Substitutions in a nanobody against a Streptomyces prevent-host-death protein

The target was a prevent-host-death protein from Streptomyces, or possibly one domain of it: MSLRAAALRTALEHALDEPVHALAIPNGIRIQVPAPDNTDTGRWRAALAALRTADRWGSNDTTDAPEIWAVVQDEVNS

The starting binder was a nanobody of 124 residues: AVQLQASGGGFVQPGGSLRLSCAASGFTLALSSMGWFRQAPGKEREFVSYISFVGGDTYYADSVKGRFTISRDNSKNTVYLQMNSLRAEDTATYYCAKSSEAGSYRREEDYDYWGQGTQVTVSS

Computed backbone of the complex, before any changes:
């Protein structure tokens, strides 16, 4: 896991107070965590600040269990 | 299934106002990034406005800043575009769009789902 991916994972764990799952993918790391309650503006502000450092990021909001995700392209472990 | 339905278009005099609505179903609006685009005859589809998920940050094309306001009502699962001080050059078909990816908003390819358009015609 690259230093960028590890830093993002740590930042999200601090922002959300939840364990964050990191998954190796062919070109980097995909990070995924359950979305915080949408009224928790503090957690969302912190999470968004961390997510912006990823190469791509977004949400999976079409299911019963919404998640946020980020992708960090990994030049070291590709 | 994700569905987006744009409405509220019509004919209006220059200087007039319209409010467009984008009714959404099949997803949680609060967790979605939403955009408005428009396309006039003979022109490319162009970015108008964007509202990010959760934080509700808003962005506008320079041509509409100060005249258009995007907003969201999560209880009605609806995004609005309030258009004031309308001009002839605002005449277009207006489309709403949804993205599951955030952070990029100006391009058509940043959006995964598109509504049917609603026609706005500004004419003296």
């Amino acid at each position: 896991m690259s230093l960028r991916a590890a830093a993002l994972r740590t930042a999200l764990e601090h922002a959300l107070d939840e364990p964050v799952h990191a998954l190796a993918i062919p070109n980097g790391i995909r990070i995924q965590v359950p979305a915080p309650d949408n009224t928790d503006t503090g957690r969302w502000r912190a999470a968004l600040a961390a997510l912006r450092t990823a190469d791509r990021w977004g949400s999976n909001d079409t299911t019963d269990a919404p998640e946020i995700w980020a992708v960090v392209q990994d030049e070291v472990n590709s | 299934a994700v569905q987006l339905q744009a409405s509220g278009g019509g004919f209006v005099q220059p200087g007039g106002s319209l409010r467009l609505s984008c009714a959404a179903s099949g997803f949680t609006l609060a967790l979605s990034s939403m955009g408005w685009f428009r396309q006039a005859p003979g022109k490319e589809r162009e970015f108008v406005s964007y509202i990010s998920f959760v934080g509700g940050d808003t962005y506008y094309a320079d041509s509409v800043k100060g005249r258009f306001t995007i907003s969201r009502d999560n209880s009605k699962n609806t995004v609005y575009l309030q258009m004031n001080s309308l001009r002839a050059e605002d005449t277009a078909t207006y489309y709403c769009a949804k993205s599951s990816e955030a952070g990029s908003y100006r391009r058509e390819e940043d959006y995964d789902y598109w509504g049917q358009g609603t026609q706005v015609t500004v004419s003296s």

Residues are numbered sequentially along each chain, not by an antibody scheme. All structures and outcomes were computed, so every effect on binding is a prediction and not a measurement.

The site comprised the target's strand residues R56 to S59 and W69, its helical residues W44, L48 and R52, and loop residues including N38, D61 and P66. The binder's CDR1 faced the loops and W44, CDR2 lay against the helical residues and W57, and CDR3 ran along the strand. Each trial altered the best design so far, called the template, and was ranked against it.

Trial 1 combined T28N/V54L, in CDR1 and CDR2, and ranked about level with the template, which was kept. The binder's T28 had made a backbone hydrogen bond with target D61, and its V54 had rested on target W44. The variant could not be placed with confidence, so whether those contacts survived was unknown.

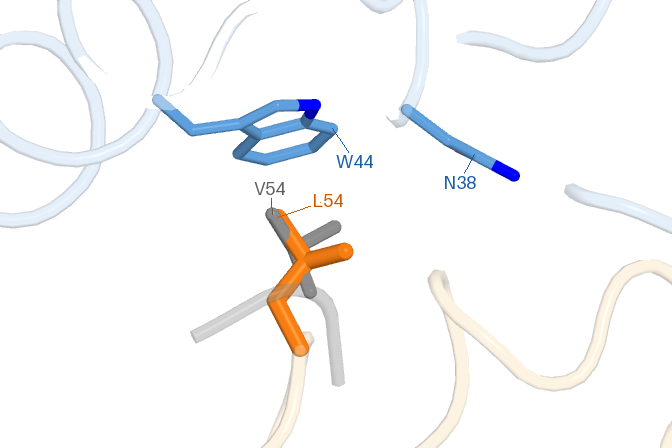
V54L is shown near target N38 and W44, with the old side chain in gray, the new one in orange and target residues in blue. Here and below, any dashes link polar atoms that lie close in one sampled model; the description keeps to bonds found in a majority of the models.

In trial 2, E101L in CDR3 ranked lower. The glutamate had lain against target R56 and W69 and formed a salt bridge with R56. Leucine offers nonpolar surface but no charge, so loss of the bridge was a plausible cost, although no reliable pose confirmed it.

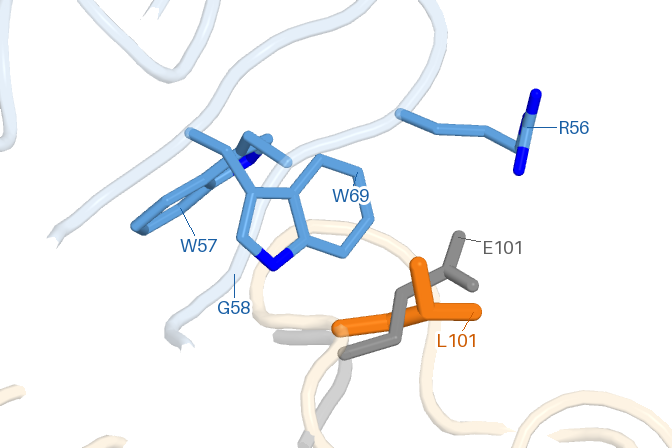
E101L is shown with target R56, W57, G58 and W69.

Trial 3, F53W in CDR2, also ranked lower. The phenylalanine had packed against target L48 and W57, between helix and strand. The larger indole may have fitted that space poorly, but its position was uncertain.

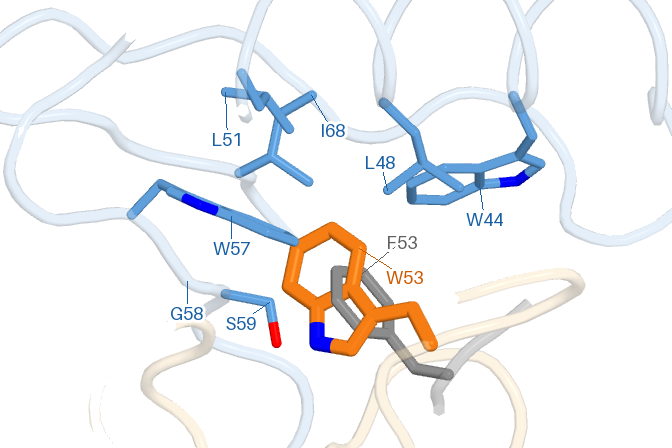
F53W is shown among target residues including W44, L48 and W57.

F27V in CDR1 left the ranking essentially unchanged in trial 4 and was not retained. Both side chains only grazed target D61 and T62, which suggested that the ring contributed little to the interface. Elsewhere, binder F53 lost its contact with target L48 at no evident cost.

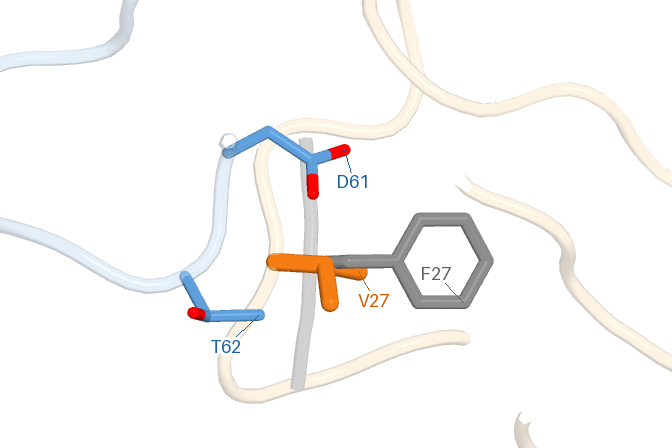
F27V is shown beside target D61 and T62.

Trial 5 introduced E101F, which ranked below the template. An aromatic ring can in principle stack on arginine or tryptophan, and the glutamate's partners had been target R56 and W69. No dependable pose emerged, however, and like leucine the ring could not replace the salt bridge.

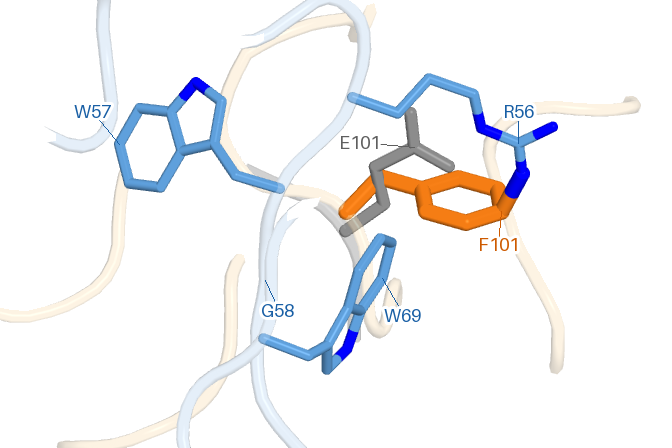
E101F is shown with target R56, W57, G58 and W69.

In trial 6, L31V in CDR1 ranked about the same, and leucine was kept. It had packed against target W44, D61 and P66, with a backbone hydrogen bond to S59. Valine still met target W44 and otherwise lay against S59 and I68. A smaller nonpolar side chain could apparently find comparable packing.

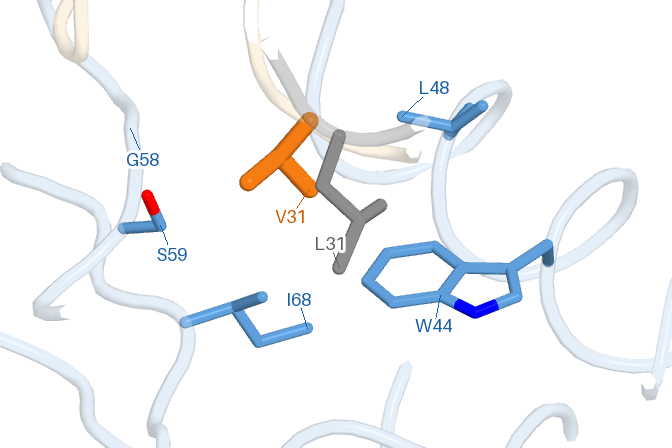
L31V is shown near target W44, S59 and I68, with the old binder laid onto the new pose.

The ranking fell in trial 7 with S100I, in CDR3. The serine had been hydrogen bonded to target S59, backbone to backbone. Isoleucine has the same backbone groups, so its bulky, branched side chain may have hindered the close approach to the strand, though the model gave no trustworthy placement.

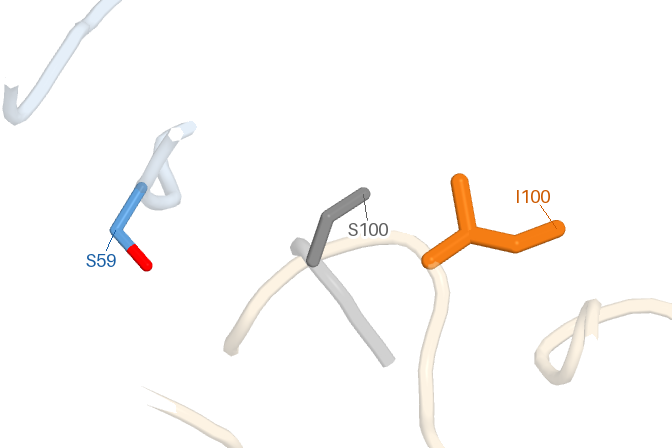
S100I is shown next to target S59.

Trial 8, E101D, ranked lower as well. Aspartate kept the charge that had paired with target R56 but was one methylene shorter. Its contacts were unresolved, but taken with the leucine and phenylalanine variants, the result suggested that the position needed reach as well as charge.

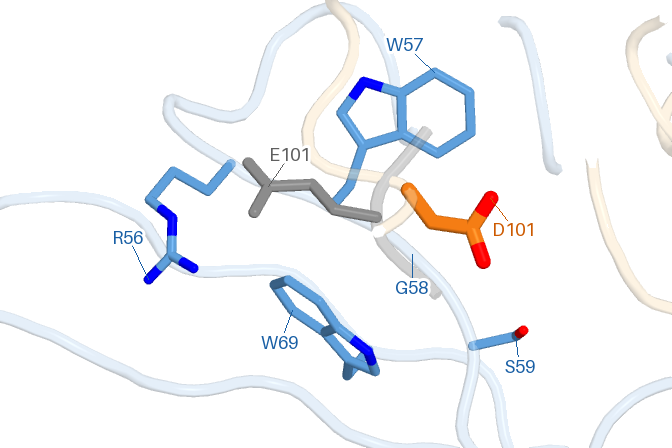
E101D is shown near target R56 and W69, with the variant laid onto the earlier design's pose.

Trial 9 paired V54I/A102S, in CDR2 and CDR3, and ranked lower. Binder V54 had touched target W44, while binder A102 had both packed against target W57 and bonded to its backbone. Added bulk at 54 or added polarity at 102 could have been responsible, but the two were not separated and the pose was in doubt.

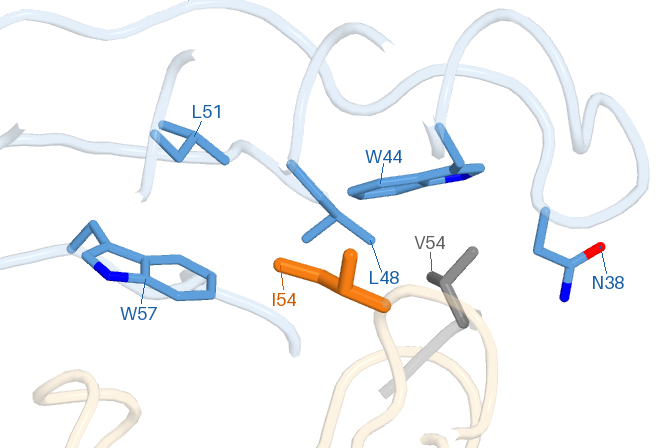
V54I is shown near target W44, L48 and W57, with the variant laid onto the earlier design's pose.

With L31N, trial 10 ranked below the template. Asparagine is close to leucine in size, but its polar amide was probably a poor partner for the rings of target W44 and P66, where the leucine had rested. The new contacts could not be assigned.

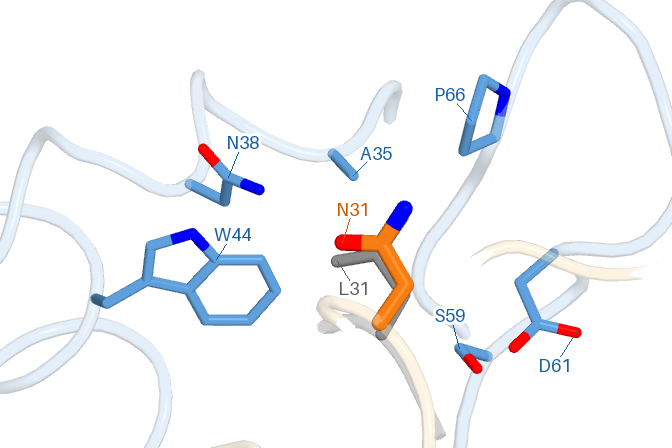
L31N is shown near target W44, S59, D61 and P66, with the variant laid onto the earlier design's pose.

G26D in CDR1 made no appreciable difference to the ranking in trial 11 and was not carried forward. The glycine had only brushed target T62. A position at the rim might be expected to tolerate a charge, although the aspartate could not be located reliably.

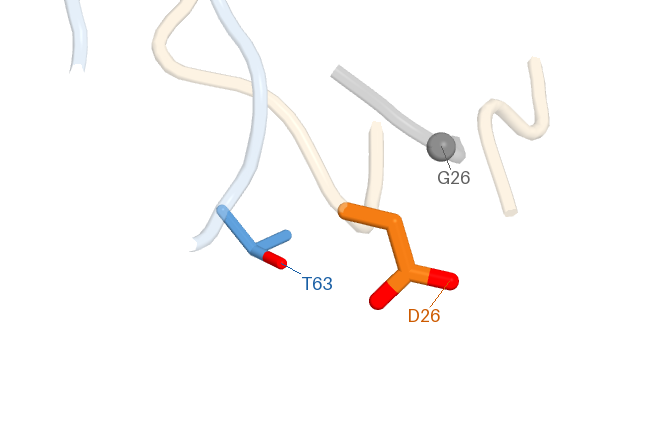
G26D is shown beside target T63.

In trial 12, L31G ranked lower. Glycine removed the side chain that had packed against target W44, D61 and P66, and it also allows a loop more freedom. Either effect could have mattered, and no firm pose distinguished them.

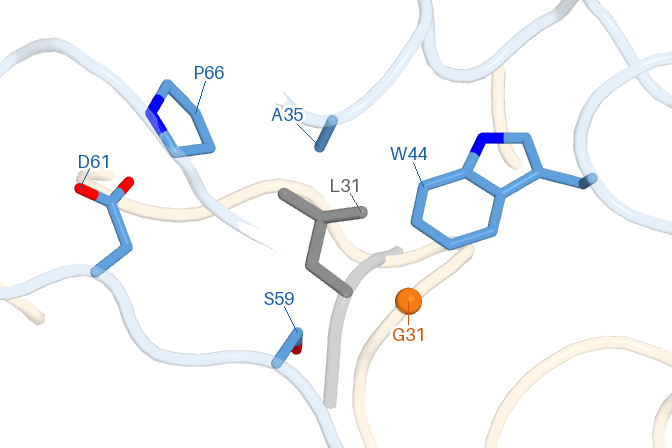
L31G is shown with target A35, W44, S59, D61 and P66.

Trial 13 tested L31K, and this too ranked lower. Lysine might have paired with target D61, but it would also have brought a charge to the nonpolar surface of W44 and P66. Its placement was uncertain, but the result fitted a preference for nonpolar packing at this position.

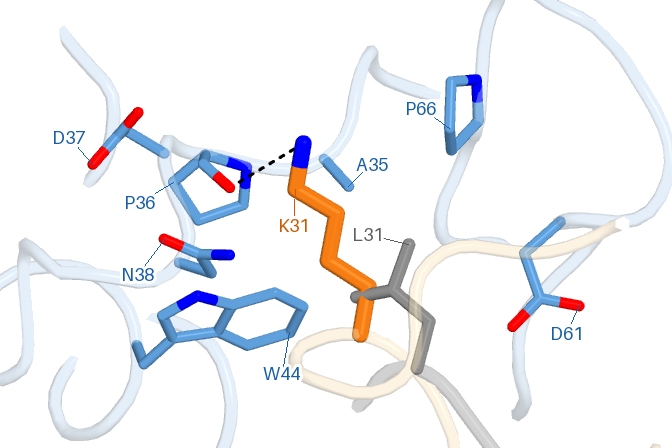
L31K is shown among target residues including D37, W44, D61 and P66.

K98I, in CDR3, lowered the ranking in trial 14. The lysine had formed a salt bridge with target D61, which isoleucine cannot do. Without a credible pose, loss of the charge could not be told apart from a disturbance at the base of the binder's loop.

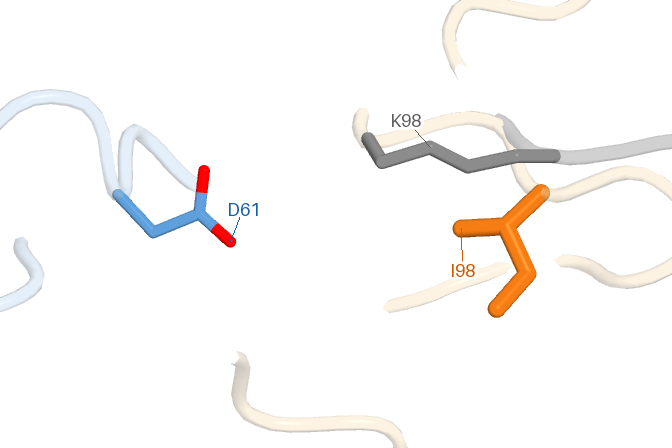
K98I is shown with target D61.

Trial 15, S32N in CDR1, ranked higher and became the template. The serine had made a hydrogen bond with target D61, whereas the asparagine made only glancing contact with it. Binder T28 gained a backbone hydrogen bond to that same aspartate, and binder K98 lost its salt bridge to it. This rearrangement did not clearly explain the gain, but it suggested that the lost bridge alone might not account for the K98I result.

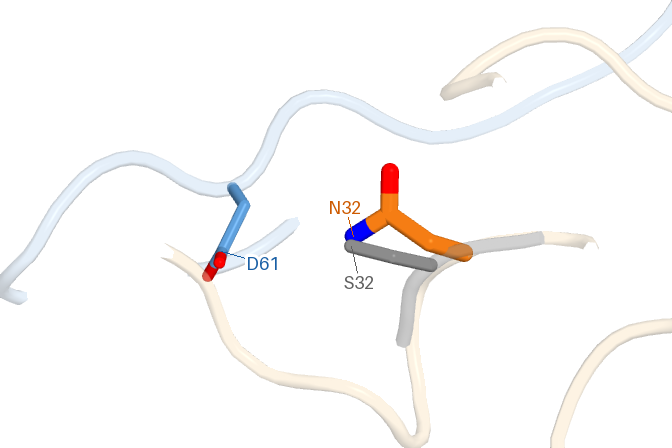
S32N is shown with target D61.

In trial 16, A30W in CDR1 ranked above the new template and was carried forward with N32. Alanine had reached only target N38, while tryptophan packed against both N38 and W44. Binder L31 also gained packing with target S59, as did binder V54 with target L48. The broad indole probably covered surface that a methyl group had left exposed, and it may have helped seat the nearby residues.

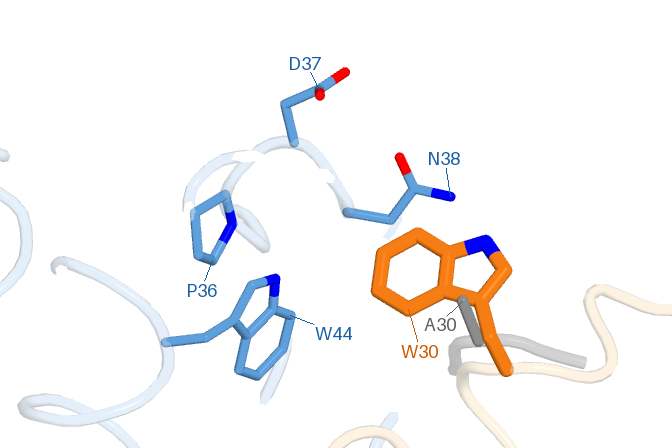
A30W is shown with target P36, D37, N38 and W44.

Trial 17 combined F53L/S104R, in CDR2 and CDR3, and ranked higher, so both substitutions entered the template. Binder F53 had by then been lying against target W57 and G58, and leucine kept those contacts. Binder S104 had made no consistent contact, and the arginine sat near target R56, where like charges would ordinarily repel. The contacts did not explain the improvement, and neither substitution could be credited alone.

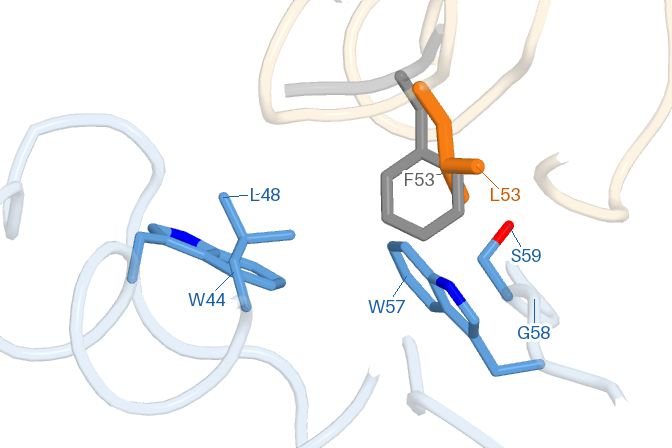
F53L is shown with target W44, L48, W57, G58 and S59.

Trial 18 applied L31N to this template, and the variant ranked far lower. Asparagine preserved the backbone hydrogen bond to target S59 but lost the leucine's packing against W44, S59 and P66. Binder T28 lost a backbone hydrogen bond to target D61, while binder K98 regained its salt bridge there. The missing nonpolar packing was the likeliest cause, in keeping with the earlier substitutions at 31.

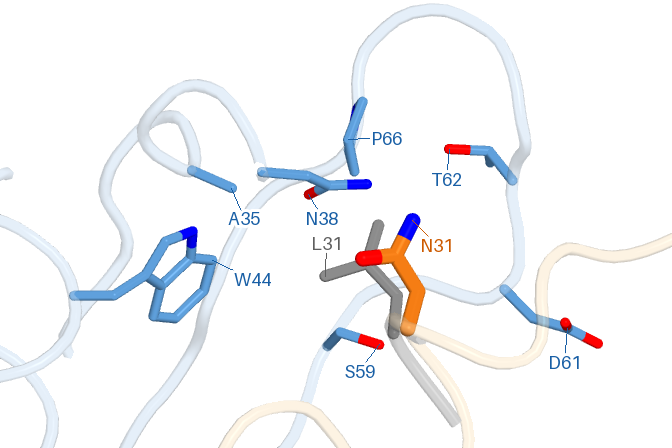
L31N is shown among target residues including W44, S59, D61 and P66.

In trial 19, W30E ranked lower and was set aside. Glutamate still touched target N38 but no longer reached W44, and binder L31 lost its packing against target S59. The pattern resembled that of alanine at 30, supporting the inference that tryptophan's advantage came from contact with target W44.

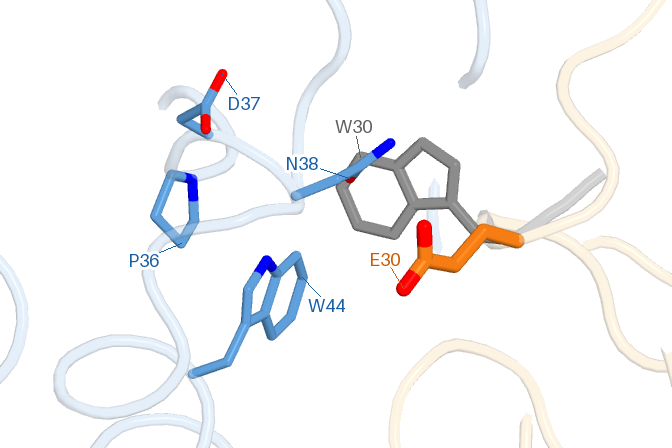
W30E is shown with target P36, D37, N38 and W44.

The best design overall came from trial 17 and carried A30W/S32N/F53L/S104R: AVQLQASGGGFVQPGGSLRLSCAASGFTLWLNSMGWFRQAPGKEREFVSYISLVGGDTYYADSVKGRFTISRDNSKNTVYLQMNSLRAEDTATYYCAKSSEAGRYRREEDYDYWGQGTQVTVSS

It ranked far higher than the starting design, and its interface was predicted with moderate confidence. In this model, binder N32 did form a hydrogen bond with target D61, alongside binder T28.

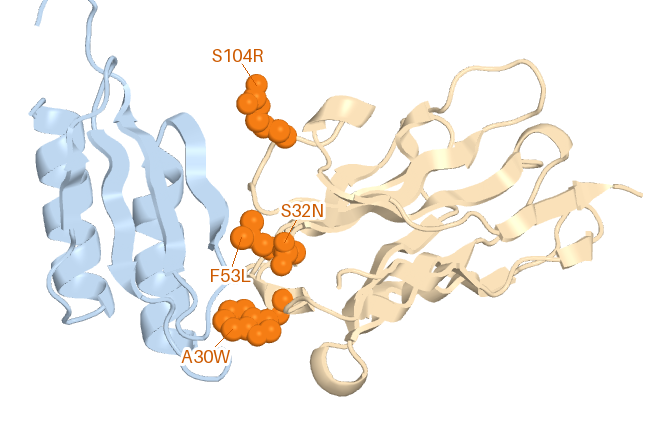
The whole final complex is shown with the target in pale blue, the binder in pale orange and the side chains that differ from the start as orange spheres.

For this target, the predictions favored a binder that surrounded W44 with nonpolar side chains: a large aromatic at binder position 30, leucine at 31 (where valine did about as well in the starting design) and valine at 54. Target D61 was best met by the polar pair T28 and N32. Along the target's strand, the small binder residues S100 and A102 supplied backbone hydrogen bonds, and E101 appeared to provide both the charge and the length to engage target R56. Binder D57 paired with target R52 but was never varied, and binder L53 and R104 were supported only as a pair.

The predictions disfavored asparagine, lysine or glycine at binder position 31, glutamate at 30, tryptophan at 53, isoleucine at 98 or 100, the pair V54I/A102S, and every replacement tried for E101. In general, they favored added nonpolar surface where CDR1 met target W44, with the close backbone pairing and the glutamate salt bridge of CDR3 left intact.